Mutational analysis of a minibinder against a YdhG-like domain-containing protein

The binder covers a surface of the YdhG-like domain-containing protein where strands, loops and helices meet, rich in aromatic side chains and bordered by lysines and an arginine. The 63-residue minibinder lays its first helix across this surface, with further contacts from its loops and fourth helix. All structures and outcomes here are computed predictions, and none has been measured in the laboratory.

Target sequence: MAHKTIKSYLASLSAERLEMVEAIRAVIAKNIGPQFEEGMQYGMPAWYLPHSEYEHGYHCDPKQPLPFASVASQKSHVGIYLFCIYCAPEEQERFVAEWKKTGCRLDMGKSCIRVKSFDQVPLPVIGRAIKRATAKKFVKAYEAVIPDAVKKKRAAKAKP

Starting binder sequence: SKEIRYFILSLFPIEFFLQNNFGLEFDDFDFDKIEIVLKNPKFREKYSDVYDEMYETFQKLKQ

Folding the sequences together gives this model.
Amino acid sequence: MAHKTIKSYLASLSAERLEMVEAIRAVIAKNIGPQFEEGMQYGMPAWYLPHSEYEHGYHCDPKQPLPFASVASQKSHVGIYLFCIYCAPEEQERFVAEWKKTGCRLDMGKSCIRVKSFDQVPLPVIGRAIKRATAKKFVKAYEAVIPDAVKKKRAAKAKP
Amino acid sequence: SKEIRYFILSLFPIEFFLQNNFGLEFDDFDFDKIEIVLKNPKFREKYSDVYDEMYETFQKLKQ
């Protein structure tokens, strides 16, 4: 459960869950901008902006780099977490419309997308959404969501 | 809705703590489970730098 590497995490999955997680990882890796790094974050395979690219890190856990996307095998489904969508209402609307146009089932909660079978994962829709979310666009959208009070508190602590 | 998006983007520490300490998952806005985590002294200590803002936002959305 507490895996330190992506390789160790993937080795723990059933064949079915491995196939789904690897396909989603592959489409994200193919389309993600060069500033993002892949690693384990909050127990999941994840992509994030390292502190060298975004010095503030994650607003509620600043020692963590800023999360961008995650994919994990969960009890009843594979969960997909896309910060790039949740930061940007217009991007979220586009993503949902494109997913529904494929005819694949969309089971999307407030914080994740739940997929239960490989044939219901429209990989091109995911790929396009990841590609649209350049590091610059993502940071701008993320900063627009963070309250001014949090930004001020963050800036005061960051200065020596 | 800006407040909702802010809180959604803040959930990973809460979800991870819930899973690791109680073996529970949530994948929707589960105020009862979120509150269990936010009232846990170990969580408050670990995230003390940002806890007050996190808790204030939670209280606003719970109403």
């Amino acid at each position: 459960m507490a895996h330190k590497t992506i390789k160790s995490y993937l080795a723990s999955l059933s064949a079915e869950r491995l196939e789904m997680v690897e396909a989603i990882r592959a489409v994200i890796a193919k389309n993600i901008g060069p500033q993002f790094e892949e690693g384990m974050q909050y127990g999941m395979p994840a992509w994030y902006l390292p502190h060298s690219e975004y010095e503030h890190g994650y607003h509620c856990d600043p020692k963590q780099p800023l999360p961008f996307a995650s994919v994990a095998s969960q009890k009843s489904h594979v969960g997909i977490y896309l910060f790039c969508i949740y930061c940007a209402p217009e991007e979220q609307e586009r993503f949902v419309a494109e997913w529904k146009k494929t005819g694949c089932r969309l089971d999307m909660g407030k914080s994740c997308i739940r997929v239960k079978s490989f044939d219901q994962v429209p990989l091109p829709v995911i790929g396009r959404a990841i590609k649209r979310a350049t590091a610059k666009k993502f940071v701008k959208a993320y900063e627009a969501v963070i309250p001014d009070a949090v930004k001020k508190k963050r800036a005061a602590k960051a200065k020596p | 809705s800006k407040e909702i998006r802010y809180f959604i983007l803040s959930l990973f520490p809460i979800e991870f703590f819930l899973q690791n300490n109680f073996g529970l998952e949530f994948d929707d806005f589960d105020f009862d489970k979120i509150e269990i985590v936010l009232k846990n002294p170990k969580f408050r200590e670990k995230y003390s730098d940002v806890y007050d803002e996190m808790y204030e936002t939670f209280q606003k959305l719970k109403q």

Every mutation is in the binder. Each variant is built on and compared with the baseline, the best design so far, and its mutations are dropped unless stated otherwise.

P13A changes a first-helix proline that rests against target Y42, Y58 and C60. Put simply, the mutation is predicted to make the binder hold the target far less tightly. Alanine reaches only target C60, which binder S10 no longer touches. The proline ring probably supplies nonpolar surface that a methyl group cannot offer the tyrosines.

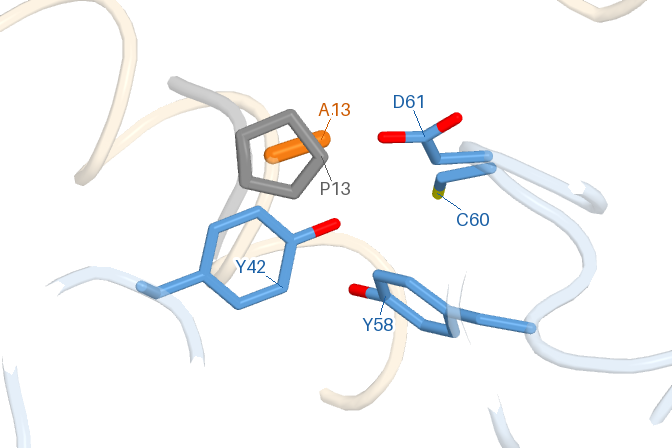
P13A beside target Y42, Y58, C60 and D61, with the old side chain gray, the new one orange and target residues blue. Only one of the repeated predictions is pictured each time, with dashes for its possible hydrogen bonds; the text goes by what most predictions agree on, which may be fewer bonds.

V50A trims a loop valine that lies against target C60. Set against the baseline, this variant is predicted to bind more tightly, and it becomes the new baseline. Alanine keeps the same contact, and binder E25 gains one with target K75. A small side chain seems sufficient here, although the contacts do not explain the gain.

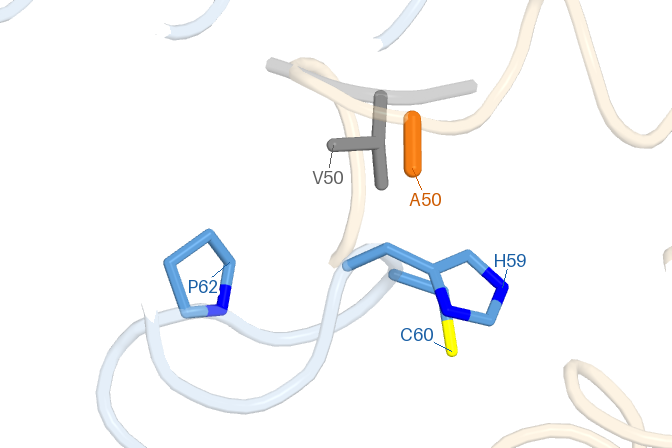
V50A beside target H59, C60 and P62.

S10H+P13L+Y47R replaces a serine hydrogen-bonded to target H59, the proline, and a loop tyrosine resting on target D61. This combination tends to worsen modelled binding severely. No reliable bound arrangement emerges, so the new contacts are unknown. Larger side chains at 10 and 13 may crowd the helix off the surface.

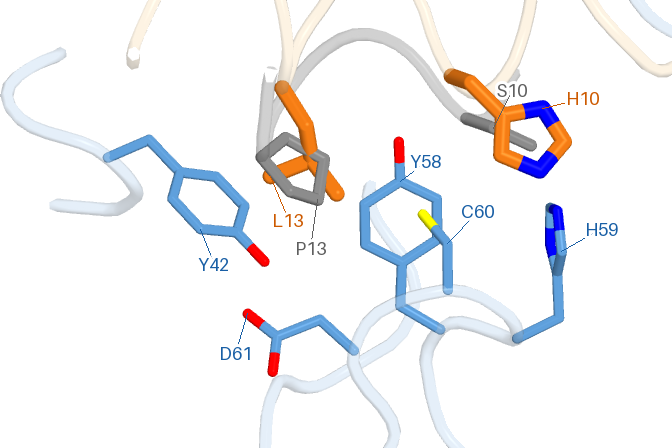
P13L and S10H near target Y42, Y58, H59, C60 and D61.

P13I+D28E alters the proline along with a loop aspartate that hydrogen-bonds to the backbone of target K110. The pair yields a looser binder in the prediction. Isoleucine retains the proline's partners, whereas glutamate only grazes target G109 and K110. The longer acid may miss the bonding geometry, or the branched isoleucine may fit less well.

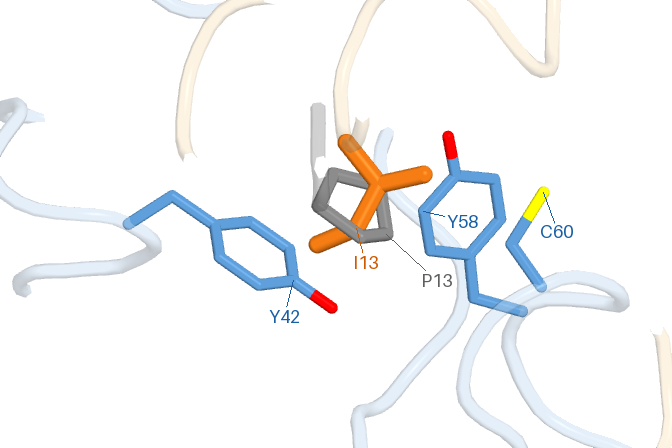
P13I beside target Y42, Y58 and C60.

Y6I replaces a first-helix tyrosine lying against target H59, P147 and V150. In terms of predicted binding, the variant is inferior to the baseline. Isoleucine touches only target V145 and P147, and binder D49 and E53 lose their contacts with target K157 and V150. A flat ring likely spans this site better than a branched chain.

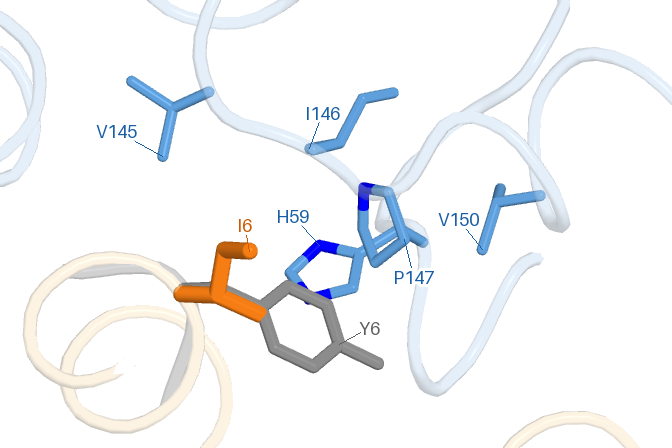
Y6I beside target H59, V145, I146, P147 and V150.

K2L+S10F+D49Y changes a lysine that touches target V145 and hydrogen-bonds to the target A144 backbone, the serine bonded to target H59, and a loop aspartate salt-bridged to target K157. Computed binding after these mutations is worse than the baseline's. L2 keeps target V145, F10 meets H59 and C60, and Y49 meets P62, K153 and K157, bonding to K153 through its backbone. The added packing apparently fails to repay the original polar interactions, which are all lost.

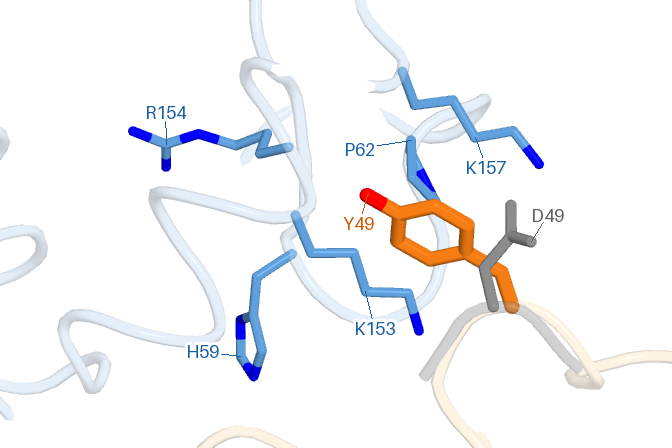
D49Y beside target H59, P62, K153, R154 and K157.

L9I+S10L+F16Y lies wholly in the first helix. L9 nestles among target F83, C87, Y142 and V145 and bonds to target Y58 through its backbone, S10 bonds to target H59, and F16 touches target Y42. In short, the variant is predicted to stick far less tightly. I9 adds target H59 and Y16 adds G43, but L10 trades its hydrogen bond for packing, and binder F12 loses target Y58. Branching close to the backbone at 9, or bulk at 10, may shift the helix.

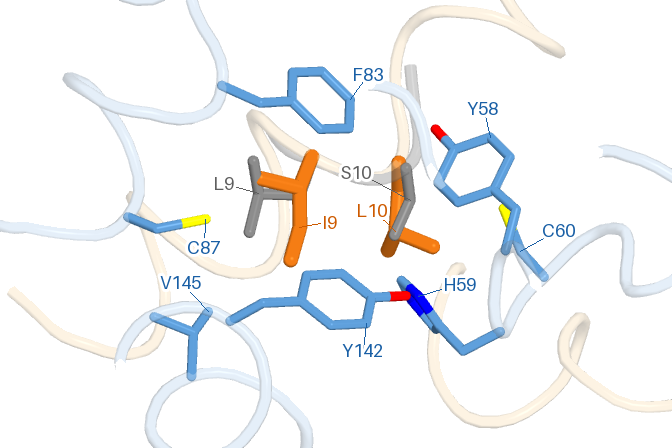
L9I and S10L beside target Y58, H59, C60, F83, C87, Y142 and V145.

L9I+P13W changes the same pocket leucine and the proline that lies on target Y42, Y58 and C60. Compared with the baseline, the variant is expected to bind much more weakly. I9 adds target H59 and Y86, but W13 touches only target Y42, and binder F12 again loses target Y58. Tryptophan is probably too large for the site, though isoleucine may share the cost.

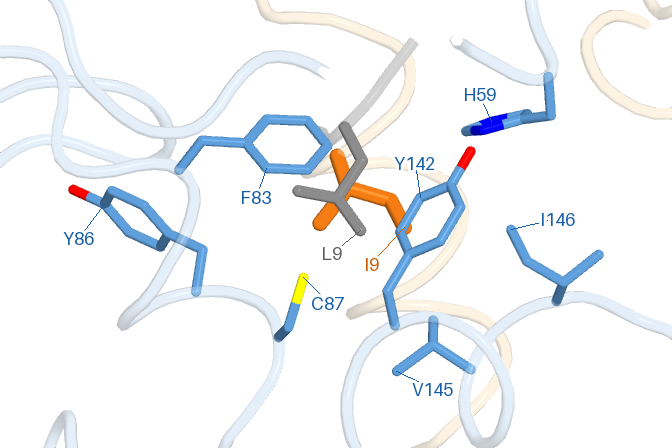
L9I beside target H59, F83, Y86, C87, Y142, V145 and I146.

R5E+E25Q+D49E alters a helix arginine on target P89 and V145, a loop glutamate that touches target Q74 and bonds to the K75 backbone, and the aspartate paired with target K157. Together they tend to leave predicted binding alone. E5 retains only target V145, Q25 makes just glancing contact, and E49 preserves the salt bridge. The lost contacts seem to matter little, unless opposing effects cancel.

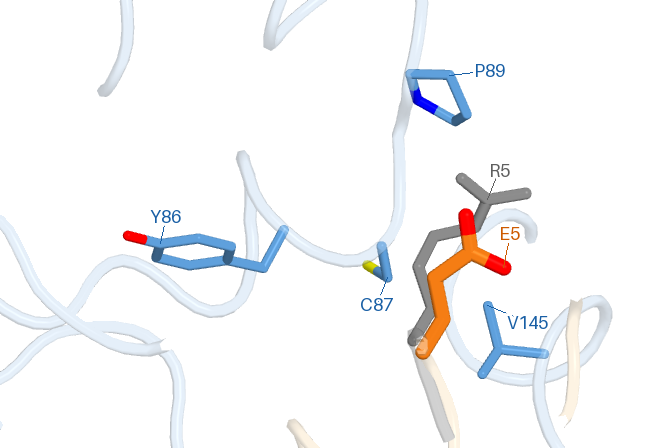
R5E beside target Y86, C87, P89 and V145.

K2L+F12M+Y47S replaces the lysine bonded to target A144, the tyrosine on target D61, and a helix phenylalanine surrounded by target Y42, M44, Y58, P67, Y81 and F83. Applied to the baseline, these mutations yield a weaker predicted binder. L2 loses the hydrogen bond, S47 has no lasting contact, and M12 loses target M44. Flexible methionine plausibly fills this aromatic pocket less well, but any of the losses could contribute.

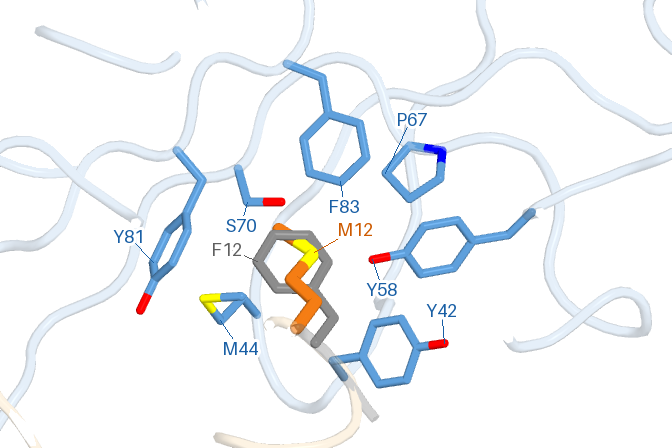
F12M among target Y42, M44, Y58, P67, S70, Y81 and F83.

Y6M+E53P changes the tyrosine on target H59, P147 and V150 and a fourth-helix glutamate that also touches V150. For binding the target, the variant is computed to be inferior to the baseline. M6 holds only target P147, P53 makes no stable contact, and binder D49 loses its salt bridge. The missing ring may again matter, and proline could also disturb the helix.

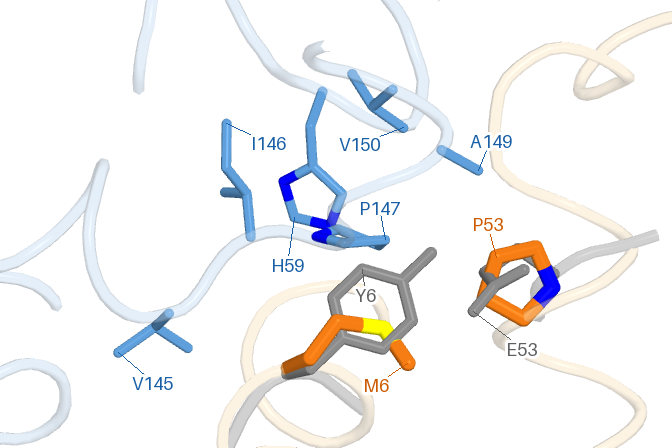
Y6M and E53P near target H59, V145, I146, P147, A149 and V150.

K2L+P13F+F16V alters the lysine bonded to target A144, along with P13 and F16, which both lean on target Y42. Modelled binding is far worse than the baseline's. L2 loses its hydrogen bond and V16 still touches target Y42, while F13 keeps the proline's partners and adds target D61 and a backbone bond to Y58. These contacts do not account for so large a drop, which may reflect a need for proline's particular shape.

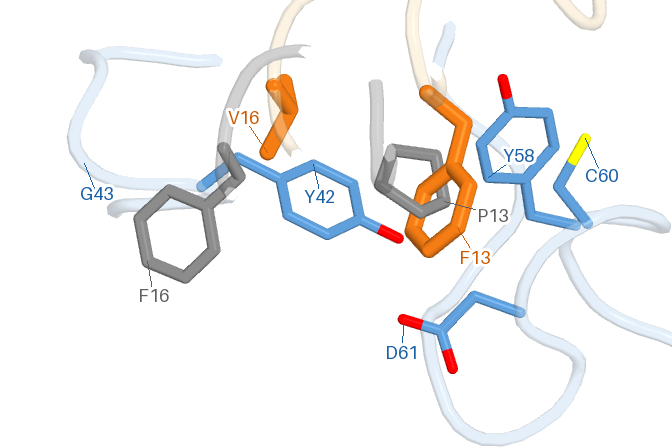
P13F and F16V beside target Y42, G43, Y58, C60 and D61.

Y6F removes the hydroxyl from the ring lying on target H59, P147 and V150. Simply put, the binder is predicted to stick about as well as before, and the baseline stands. Phenylalanine keeps the same partners, and binder D52 gains a salt bridge to target K153. The ring appears to matter here and the hydroxyl does not.

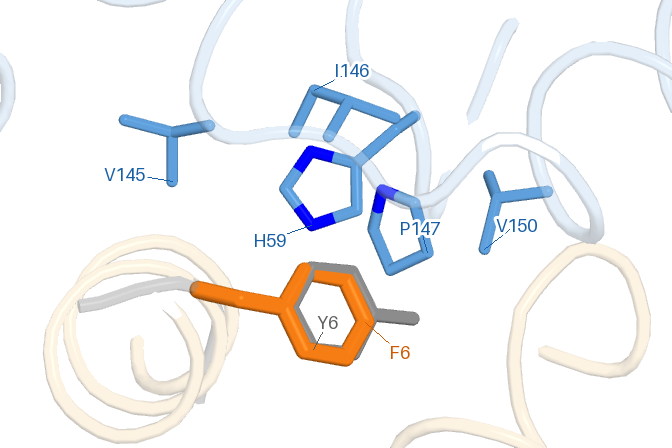
Y6F beside target H59, V145, I146, P147 and V150.

Y6F+F16Y+D49A combines that mutation with changes to the phenylalanine on target Y42 and the aspartate paired with target K157. Relative to the baseline, the variant is predicted to bind more tightly, and all three mutations carry forward. F6 touches target H59 and P147, and Y16 stays on Y42. A49 gives up the salt bridge, but touches target P62 and bonds to K153 through its backbone. Binder D27 and D28 form salt bridges with target R114. Because Y6F alone is neutral, the gain probably involves F16Y or D49A.

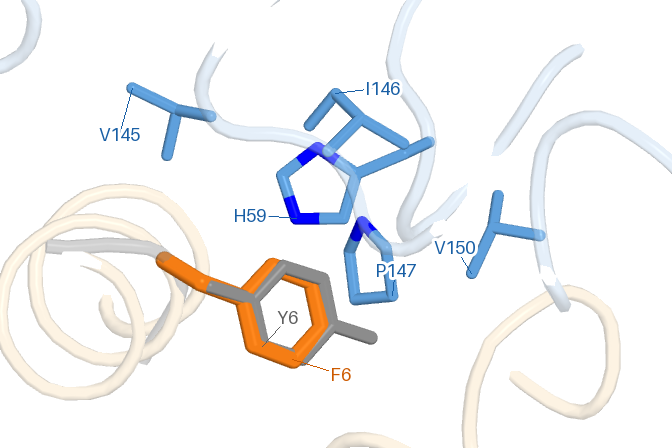
Y6F, in the combined variant, beside target H59, V145, I146, P147 and V150.

F6L+F12M replaces the ring on target H59 and P147 and the ring among target Y42, M44, P67, Y81 and F83. The pair tends to worsen computed binding sharply. L6 adds target V145, but M12 loses target P67 and binder A49 loses its hydrogen bond. Aliphatic chains likely match these sites less closely than rings, consistent with the earlier variants at both positions.

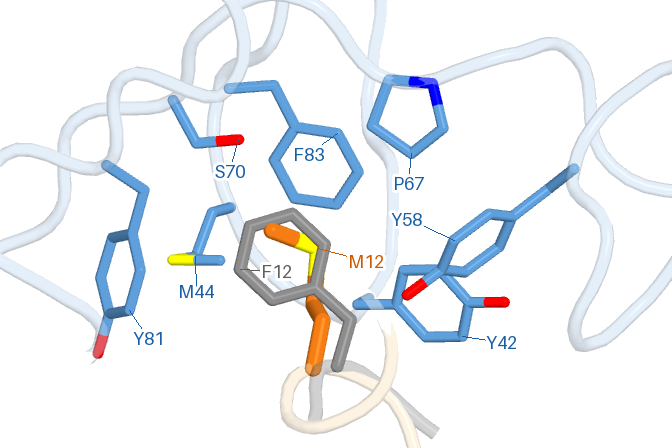
F12M, in the variant with F6L, among target Y42, M44, Y58, P67, S70, Y81 and F83.

P13S+D28Y changes the proline on target Y42, Y58 and C60 and an aspartate that now touches target G109, bonds to the K110 backbone and pairs with R114. The mutations yield a far looser binder in the model. S13, like alanine before it, reaches only target C60. Y28 merely rests on target R114, and binder D27 also loses its salt bridge. Lost packing and lost charge pairing probably both contribute.

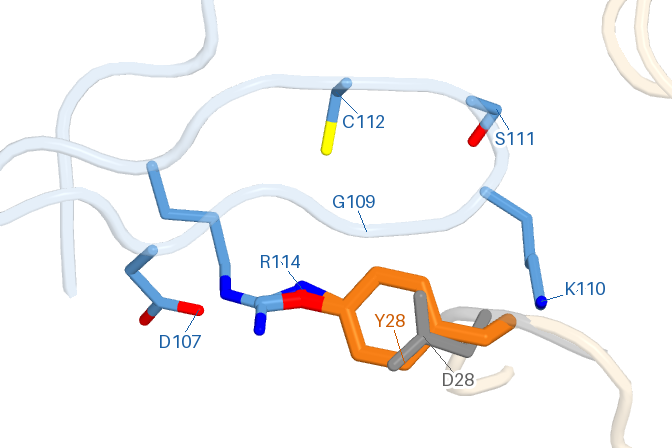
D28Y beside target D107, G109, K110, S111, C112 and R114.

I8A+E15M alters a first-helix isoleucine lying on target Y86, K110 and S111 and a glutamate that only brushes target Y81 and S111. In terms of predicted binding, the variant is superior to the baseline, and both mutations are kept. A8 touches only target S111, M15 packs against Y81, and binder F12 gains target S70. Methionine may suit the aromatic neighbor better than a charged group, or less bulk at 8 may let the helix settle.

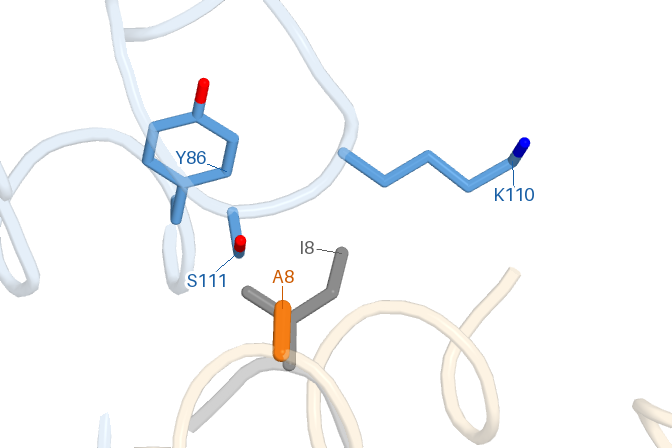
I8A beside target Y86, K110 and S111.

The best design overall therefore carries Y6F+I8A+E15M+F16Y+D49A+V50A. It is predicted to bind far better than the starting binder, with a confidently modelled interface.

Final binder sequence: SKEIRFFALSLFPIMYFLQNNFGLEFDDFDFDKIEIVLKNPKFREKYSAAYDEMYETFQKLKQ

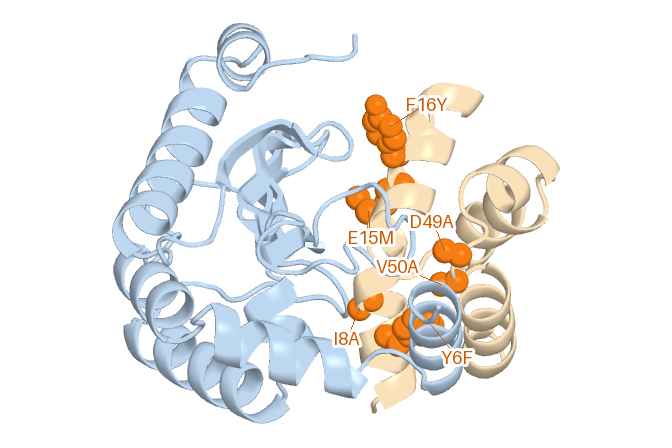
The final complex, with the target pale blue, the binder pale orange and side chains that differ from the start as orange spheres.

For this target, the predictions favor an interface carried by the binder's first helix. They favor an aromatic ring at 6 against target H59 and P147, and proline at 13 against target Y42, Y58 and C60. Every variant lacking either fares worse. They also favor leucine at 9 by target F83 and Y142, serine at 10 bonded to target H59, phenylalanine at 12 in the aromatic pocket, and aspartate at 28 near target K110 and R114, although these positions are changed only in combinations.

Around this core, the predictions favor alanine at 50 and, as paired changes, alanine at 8 with methionine at 15, and tyrosine at 16 with alanine at 49. They argue against aliphatic replacements at 6 and 12, bulk at 10, and any tested substitute for P13, even one that makes more contacts.